Design review of a minibinder against a Stomatobaculum sigma factor

The target is a sigma-70 family RNA polymerase sigma factor from Stomatobaculum, or possibly one domain of it.

Target sequence: MLLIEMIRMLRTGNSKVMEEIYKKMYPLLAAEASKTHFMEYDDAMQEYCFALFLALRQVRELATEAQALAYCKTVVRHHFCKLYRSYVRKGKAEYAEEELPERICHDGEIERILLETALRRELQGFTEKKRNILEELYLSGETETAVAQKYAVSRQYVNRLKREFRVQAEQYLC

Starting binder sequence: SLSEDELVELFKRLFRELRRAAREEGDAKKPAKRIIREIKKVENPELAGFYWWLFKLLKKLLGL

All structures and effects on binding described here are computed, not measured, and reflect how a structure prediction model judges the interface.

Trial 1 makes the mutation L58V in the binder's third helix, where Leu58 rests against target Gln46 and Cys49. The variant is expected to be a much weaker binder, so the starting design remains the parent sequence, the best so far on which each trial builds. No reliable bound arrangement emerges. Valine is shorter and less suited to a helix, and either property could be responsible.

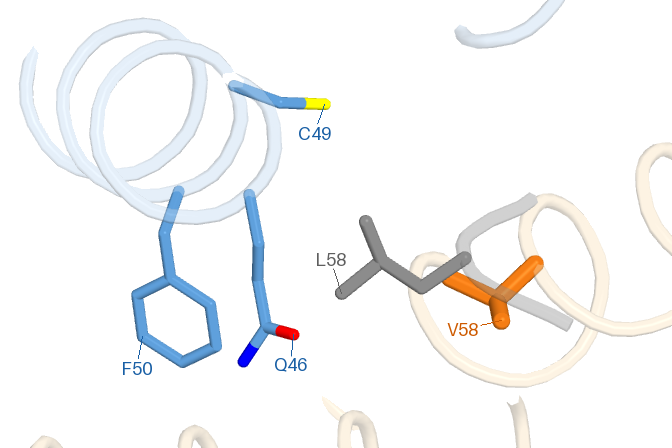
L58V beside target Gln46, Cys49 and Phe50, with the old side chain in gray, the new one in orange and target residues in blue. The close-ups each come from a single predicted structure, whose polar contacts are dashed; the description keeps to bonds found in a majority of the models.

Trial 2 combines R19Q and F50D. Binder Arg19, in the first helix, forms a salt bridge with target Asp43 and a hydrogen bond to Gln46. Binder Phe50, in the third, lies against target Met18, Phe53, Leu54 and Arg57. The pair is predicted to destabilize the complex severely and is dropped. The binder cannot be placed with confidence, plausibly because an ion pair is removed while a charge enters a largely nonpolar patch.

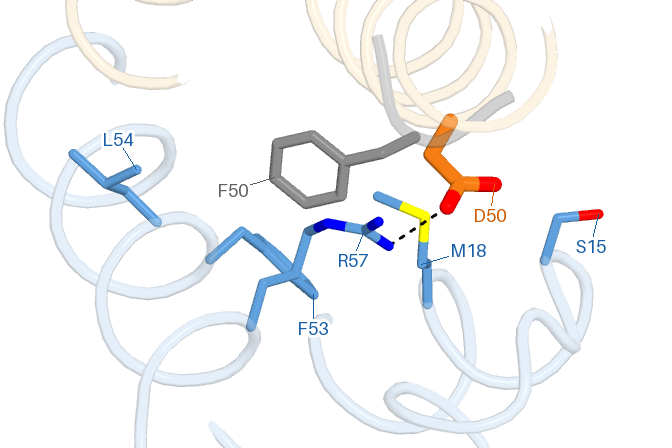
F50D with target Met18, Phe53, Leu54 and Arg57.

Trial 3 tests A48K at a third-helix position with no consistent target contact. The predicted effect is about neutral, and the parent sequence stands. Lys48 also stays clear of the target, which probably explains the tolerance, though binder Val8 picks up a contact with target Phe50.

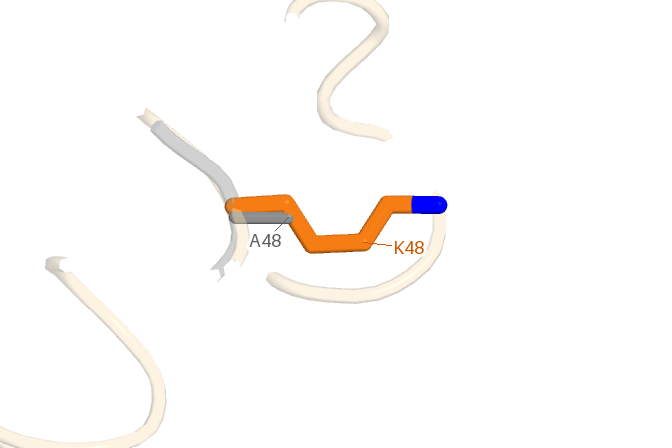
A48K, with no target residue near enough to be drawn.

Trial 4 pairs W53F and L61Q in the third helix. Binder Trp53 touches target Ser15 and Lys16, and binder Leu61 touches target Tyr22. This variant is expected to be a stronger binder and becomes the parent sequence. The new phenylalanine sits against target Met18, Glu19 and Phe53, while Gln61 has no steady partner. Binder Lys12 gains a salt bridge to target Glu47, and binder Arg23 loses one to target Asp43. The ring's more hydrophobic surroundings may help, but this trial cannot divide the credit between the mutations.

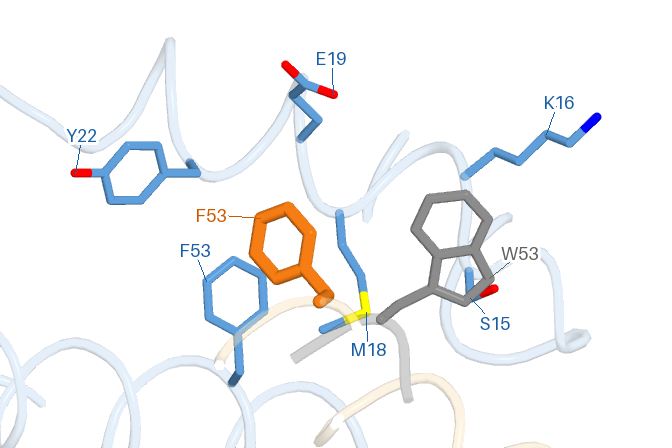
W53F with target Ser15, Lys16, Met18, Glu19 and Phe53.

Trial 5 introduces E4I in the first helix, where Glu4 forms a salt bridge with target Arg57. The predicted effect is negative, and glutamate stays. Ile4 makes no lasting contact, so the mutation appears to give up a charge pair without gaining any packing.

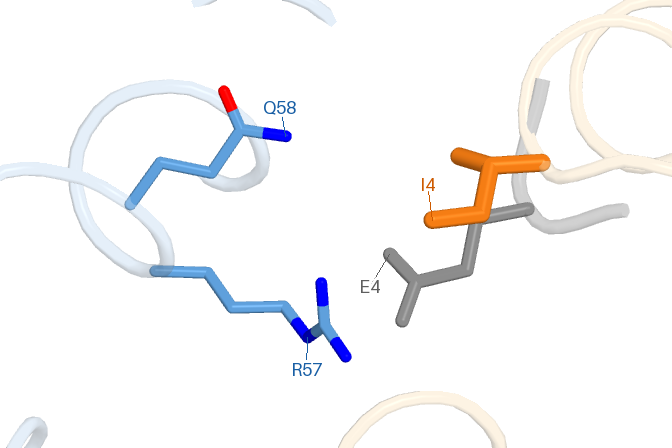
E4I near target Arg57 and Gln58.

Trial 6 makes V8Y and R19Q in the first helix. Binder Val8 touches target Leu54, while binder Arg19 engages target Asp42, Asp43 and Gln46. A much weaker binder is expected, and neither mutation is kept. The model finds no dependable placement. Crowding by tyrosine, loss of arginine's charge beside the aspartates, or both could account for this.

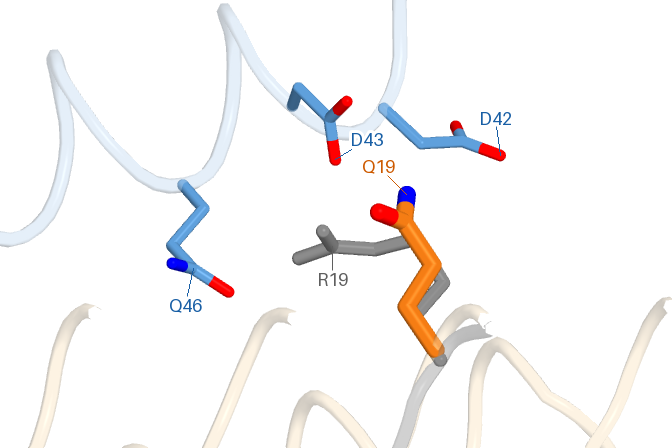
R19Q with target Asp42, Asp43 and Gln46, the variant overlaid on the parent's pose.

Trial 7 joins K12N with L57Y. Binder Lys12 lies along target Phe50, pairs with Glu47 and has a backbone hydrogen bond with Gln46. Binder Leu57 contacts target Tyr22. The predicted effect is strongly negative, leaving the parent sequence unchanged. The bound geometry is uncertain, but asparagine lacks lysine's reach and charge, and tyrosine may be too bulky at position 57.

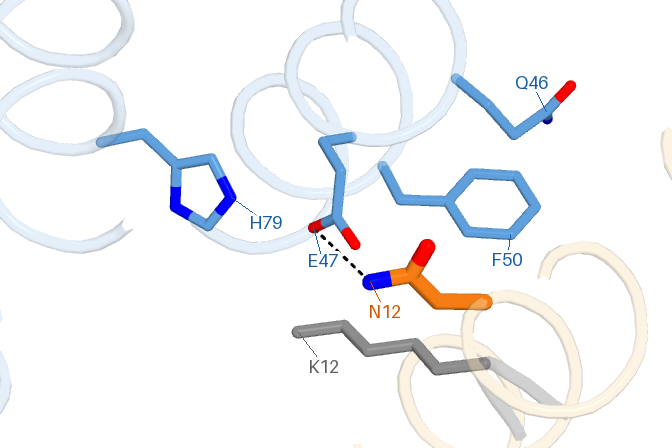
K12N with target Gln46, Glu47, Phe50 and His79.

Trial 8 tests R23V and F53V. Binder Arg23 now pairs with target Asp42, and binder Phe53 meets target Met18, Glu19 and Phe53. Together the mutations are predicted to destabilize the complex greatly, and both are discarded. Val23 has no regular contact, and Val53 reaches only target Met18. Valine is probably too small to replace the ring, though the lost salt bridge could contribute.

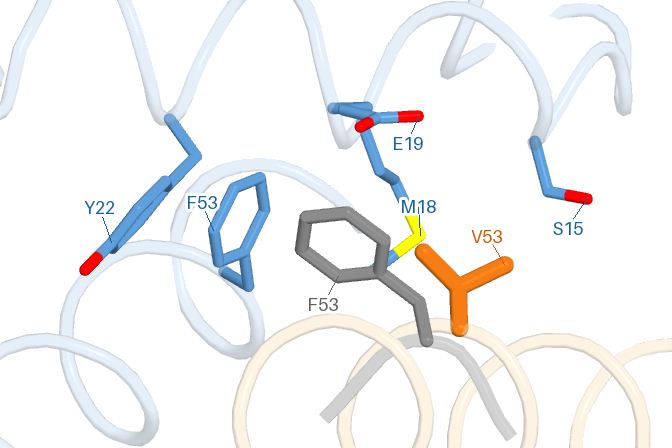
F53V with target Met18, Glu19, Tyr22 and Phe53.

Trial 9 makes F50D alone, replacing the binder ring that contacts target Met18, Phe53, Leu54 and Arg57. The variant is expected to be a far weaker binder and is set aside. Again there is no trustworthy pose, so this mutation could by itself explain trial 2. Nearby target Arg57 apparently cannot compensate for putting a carboxylate among hydrophobic side chains.

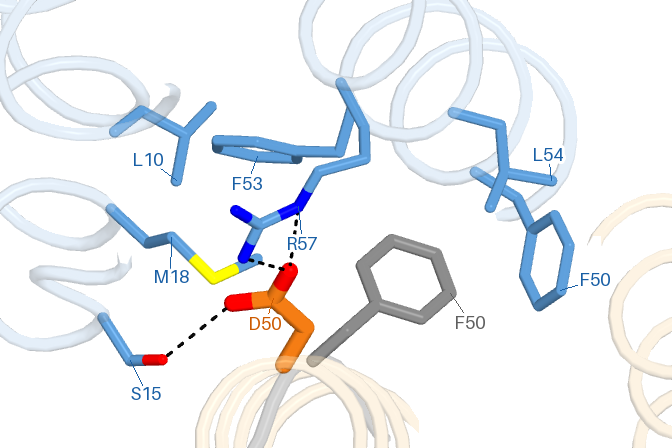
F50D among target Met18, Phe50, Phe53, Leu54 and Arg57.

Trial 10 applies F53W, returning tryptophan to the position that touches target Met18, Glu19 and Phe53. It is predicted to stabilize the complex and enters the parent sequence. Trp53 keeps those partners, reaches target Tyr22 and donates a hydrogen bond to Glu19, suggesting that both the indole's size and its NH suit this site. The design now differs from the start only by L61Q, which points to that mutation as the useful part of trial 4, although its contacts do not show why.

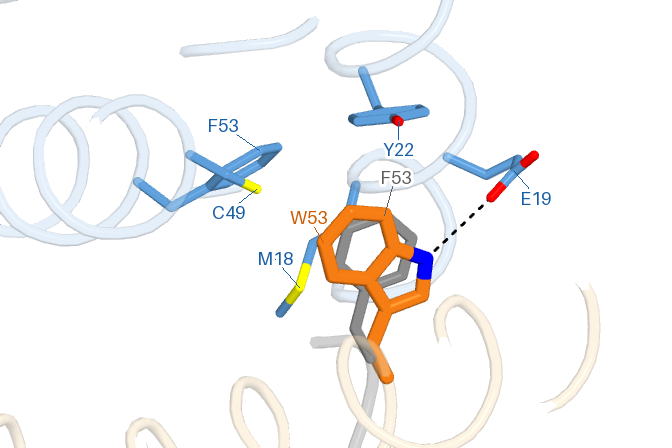
F53W with target Met18, Glu19, Tyr22, Cys49 and Phe53.

Trial 11 combines R19S and W53M. Binder Arg19 contacts target Asp42, Asp43 and Gln46, and binder Trp53 spans target Met18, Glu19, Tyr22 and Phe53. The predicted effect is negative, so the pair is not retained. The binder shifts, with Ser19 only grazing the arginine's partners and Met53 lying against target Ser15 and Met18. Smaller side chains probably loosen the hold of both helices.

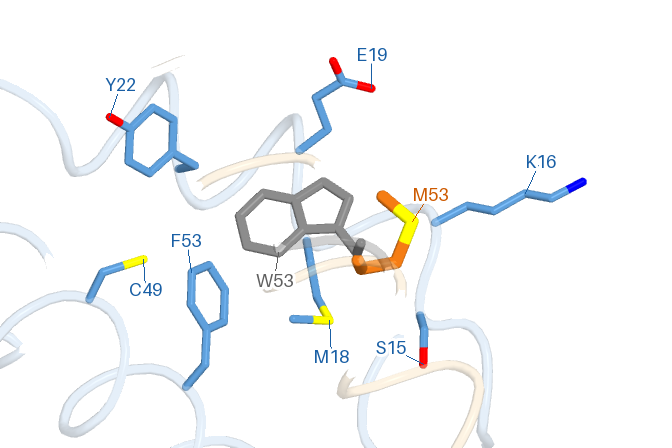
W53M with target Ser15, Met18, Glu19, Tyr22 and Phe53.

Trial 12 makes K12L and R16N in the first helix. Binder Lys12 engages target Gln46, Glu47 and Phe50, and binder Arg16 touches target Asp43. The result is expected to be a much weaker binder, and the parent sequence holds. No convincing complex is modelled, perhaps because both mutations remove positive charge opposite an acidic stretch of the target.

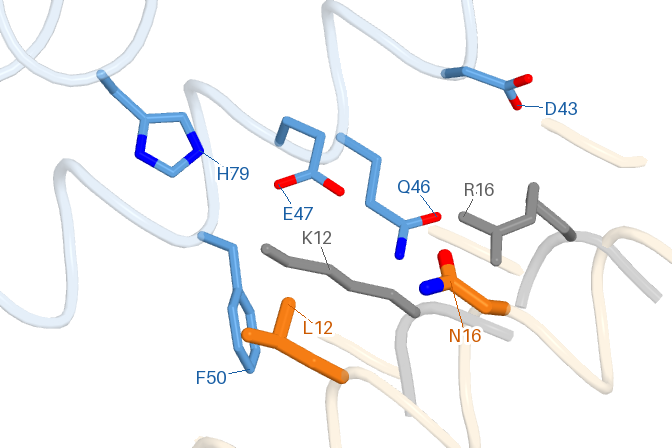
K12L and R16N with target Asp43, Gln46, Glu47 and Phe50.

Trial 13 tries F50N, where the binder's ring sits among target Met18, Phe50, Phe53 and Leu54. This is predicted to destabilize the complex severely and is rejected. As with aspartate, the binder's placement becomes unreliable. Since asparagine is neutral, the shared problem is likely the loss of a large hydrophobic group more than the addition of charge.

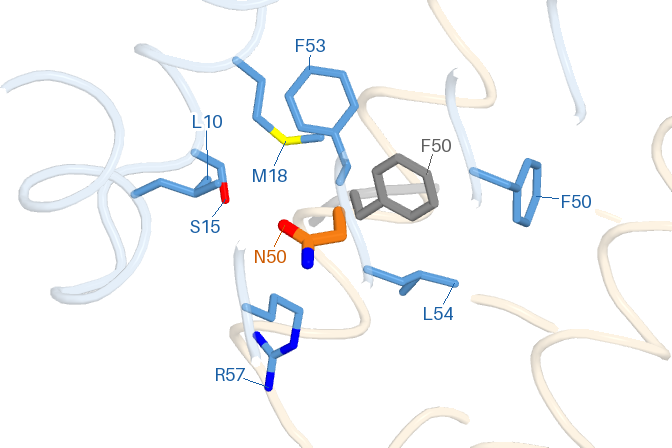
F50N among target Met18, Phe50, Phe53 and Leu54.

Trial 14 pairs K12N with Y51I. Binder Lys12 has its salt bridge to target Glu47, and both it and binder Tyr51 touch target Phe50. A weaker binder is expected, and neither mutation carries forward. Asn12 hydrogen bonds to target Gln46 and Glu47 but loses the salt bridge and the contact with target Phe50, which Ile51 still reaches. That makes position 12 the likelier cause. The milder outcome also suggests that L57Y added to the loss in trial 7, though the parent sequences differ.

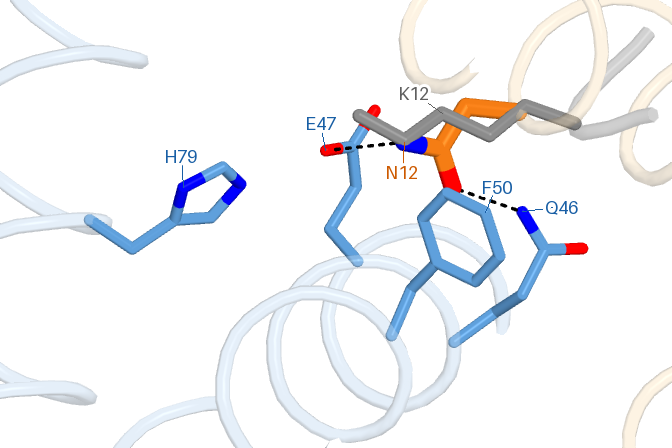
K12N beside target Gln46, Glu47 and Phe50.

Trial 15 tests E4M and L57F. Binder Glu4 now only brushes target Arg57, while binder Leu57 leans on target Tyr22. The predicted effect is strongly negative, and both are dropped. The model cannot settle on a binding mode. Since E4I cost less, and both variants with a ring at position 57 fare badly, crowding there is plausible, though no trial isolates it.

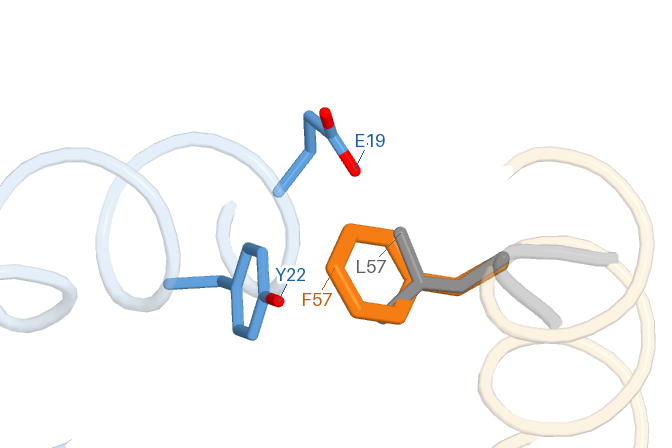
L57F with target Glu19 and Tyr22, the variant overlaid on the parent's pose.

Trial 16 makes W53Y, replacing the indole that touches target Met18, Tyr22 and Phe53 and hydrogen bonds to Glu19. It is predicted to destabilize the complex greatly, so tryptophan remains. Tyr53 lies against target Ser15, Lys16 and Met18, without the hydrogen bond. An aromatic ring alone seems insufficient, and the hydroxyl may fit poorly where phenylalanine and tryptophan can both sit.

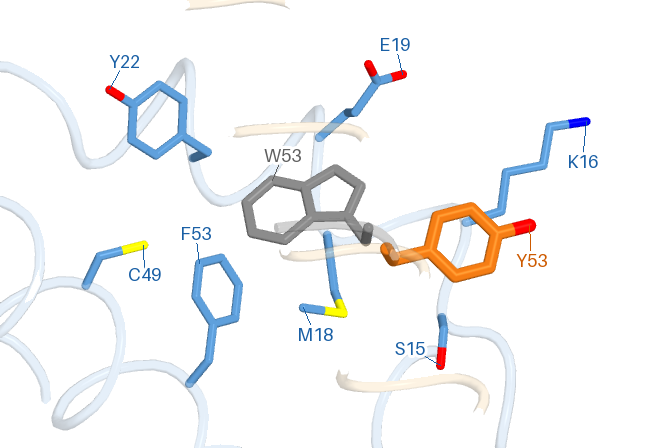
W53Y with target Ser15, Lys16, Met18, Glu19, Tyr22 and Phe53.

Trial 17 introduces R23N, at the binder arginine that pairs with target Asp42. Predicted binding is essentially unchanged, and the parent sequence is kept. Asn23 has no persistent contact, so this salt bridge looks dispensable, and F53V becomes the likelier source of the loss in trial 8.

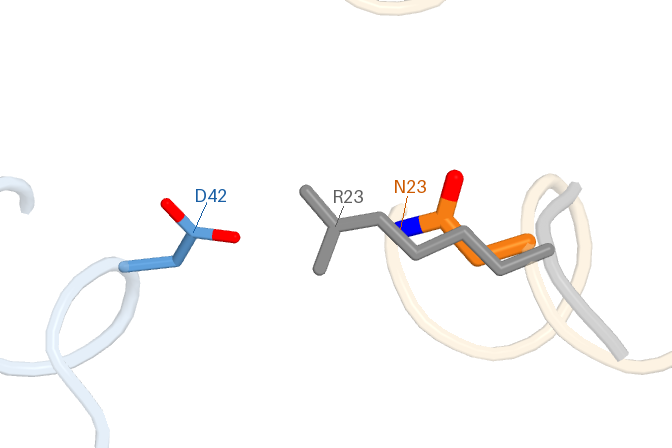
R23N near target Asp42.

Trial 18 makes L54Y in the third helix, where binder Leu54 touches target Phe50. The variant is expected to be a much stronger binder and becomes the parent sequence. Tyr54 keeps that contact and extends to target Gln46 and Cys49, while binder Phe50 loses touch with target Leu54. The larger ring probably fills space that leucine leaves open.

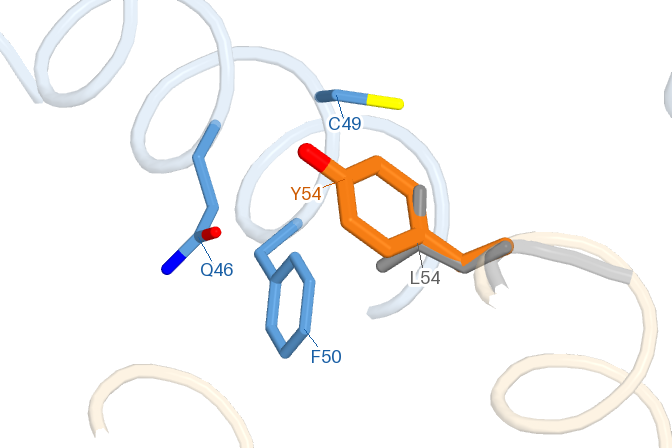
L54Y with target Gln46, Cys49 and Phe50.

Trial 19 tests Y51F, at another binder residue lying against target Phe50. The predicted effect is negligible, and tyrosine is retained. Phe51 makes the same contact, although binder Phe11 loses its own with target Phe50. The hydroxyl appears to contribute little.

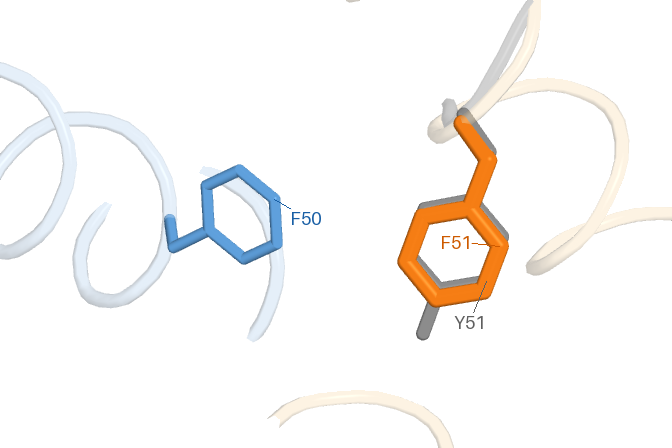
Y51F beside target Phe50.

The best design comes from trial 18 and carries L54Y and L61Q, with position 53 back at tryptophan. Its interface is modelled with confidence, and it is expected to be a much stronger binder than the starting design.

Final binder sequence: SLSEDELVELFKRLFRELRRAAREEGDAKKPAKRIIREIKKVENPELAGFYWWYFKLLKKQLGL

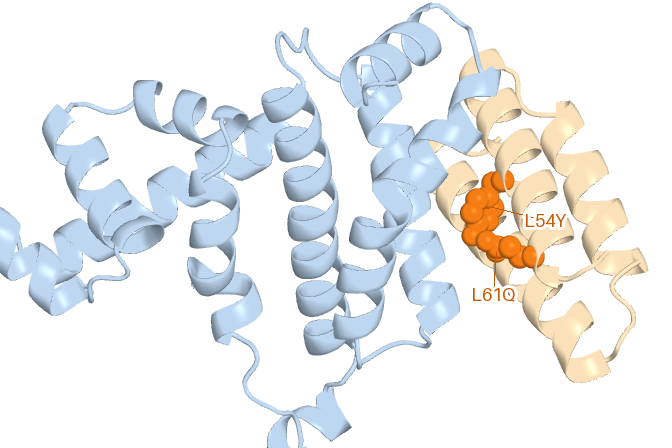
The final complex, with the target in pale blue, the binder in pale orange and the side chains that differ from the start as orange spheres.

The predictions favor a binder whose third helix lays large aromatic side chains across target Met18, Tyr22, Cys49, Phe50 and Phe53. That means phenylalanine at binder position 50, tryptophan at 53 with its hydrogen bond to target Glu19, and tyrosine at 54 reaching target Gln46 and Cys49. Leucine remains the best supported choice at binder positions 57 and 58. Glutamine is preferred to leucine at 61, where it hydrogen bonds to target Tyr22 in the final model.

On the first helix, the predictions favor long, positive side chains at 12, 16 and 19, facing target Asp42, Asp43, Gln46 and Glu47, though this evidence comes from paired mutations. Binder position 4 does better with glutamate than isoleucine, while R23N, A48K and Y51F are tolerated. The changes to avoid are small polar residues at binder position 50, replacement of tryptophan at 53, valine at 58 and, less certainly, aromatic rings at 57 or loss of positive charge at 12, 16 and 19.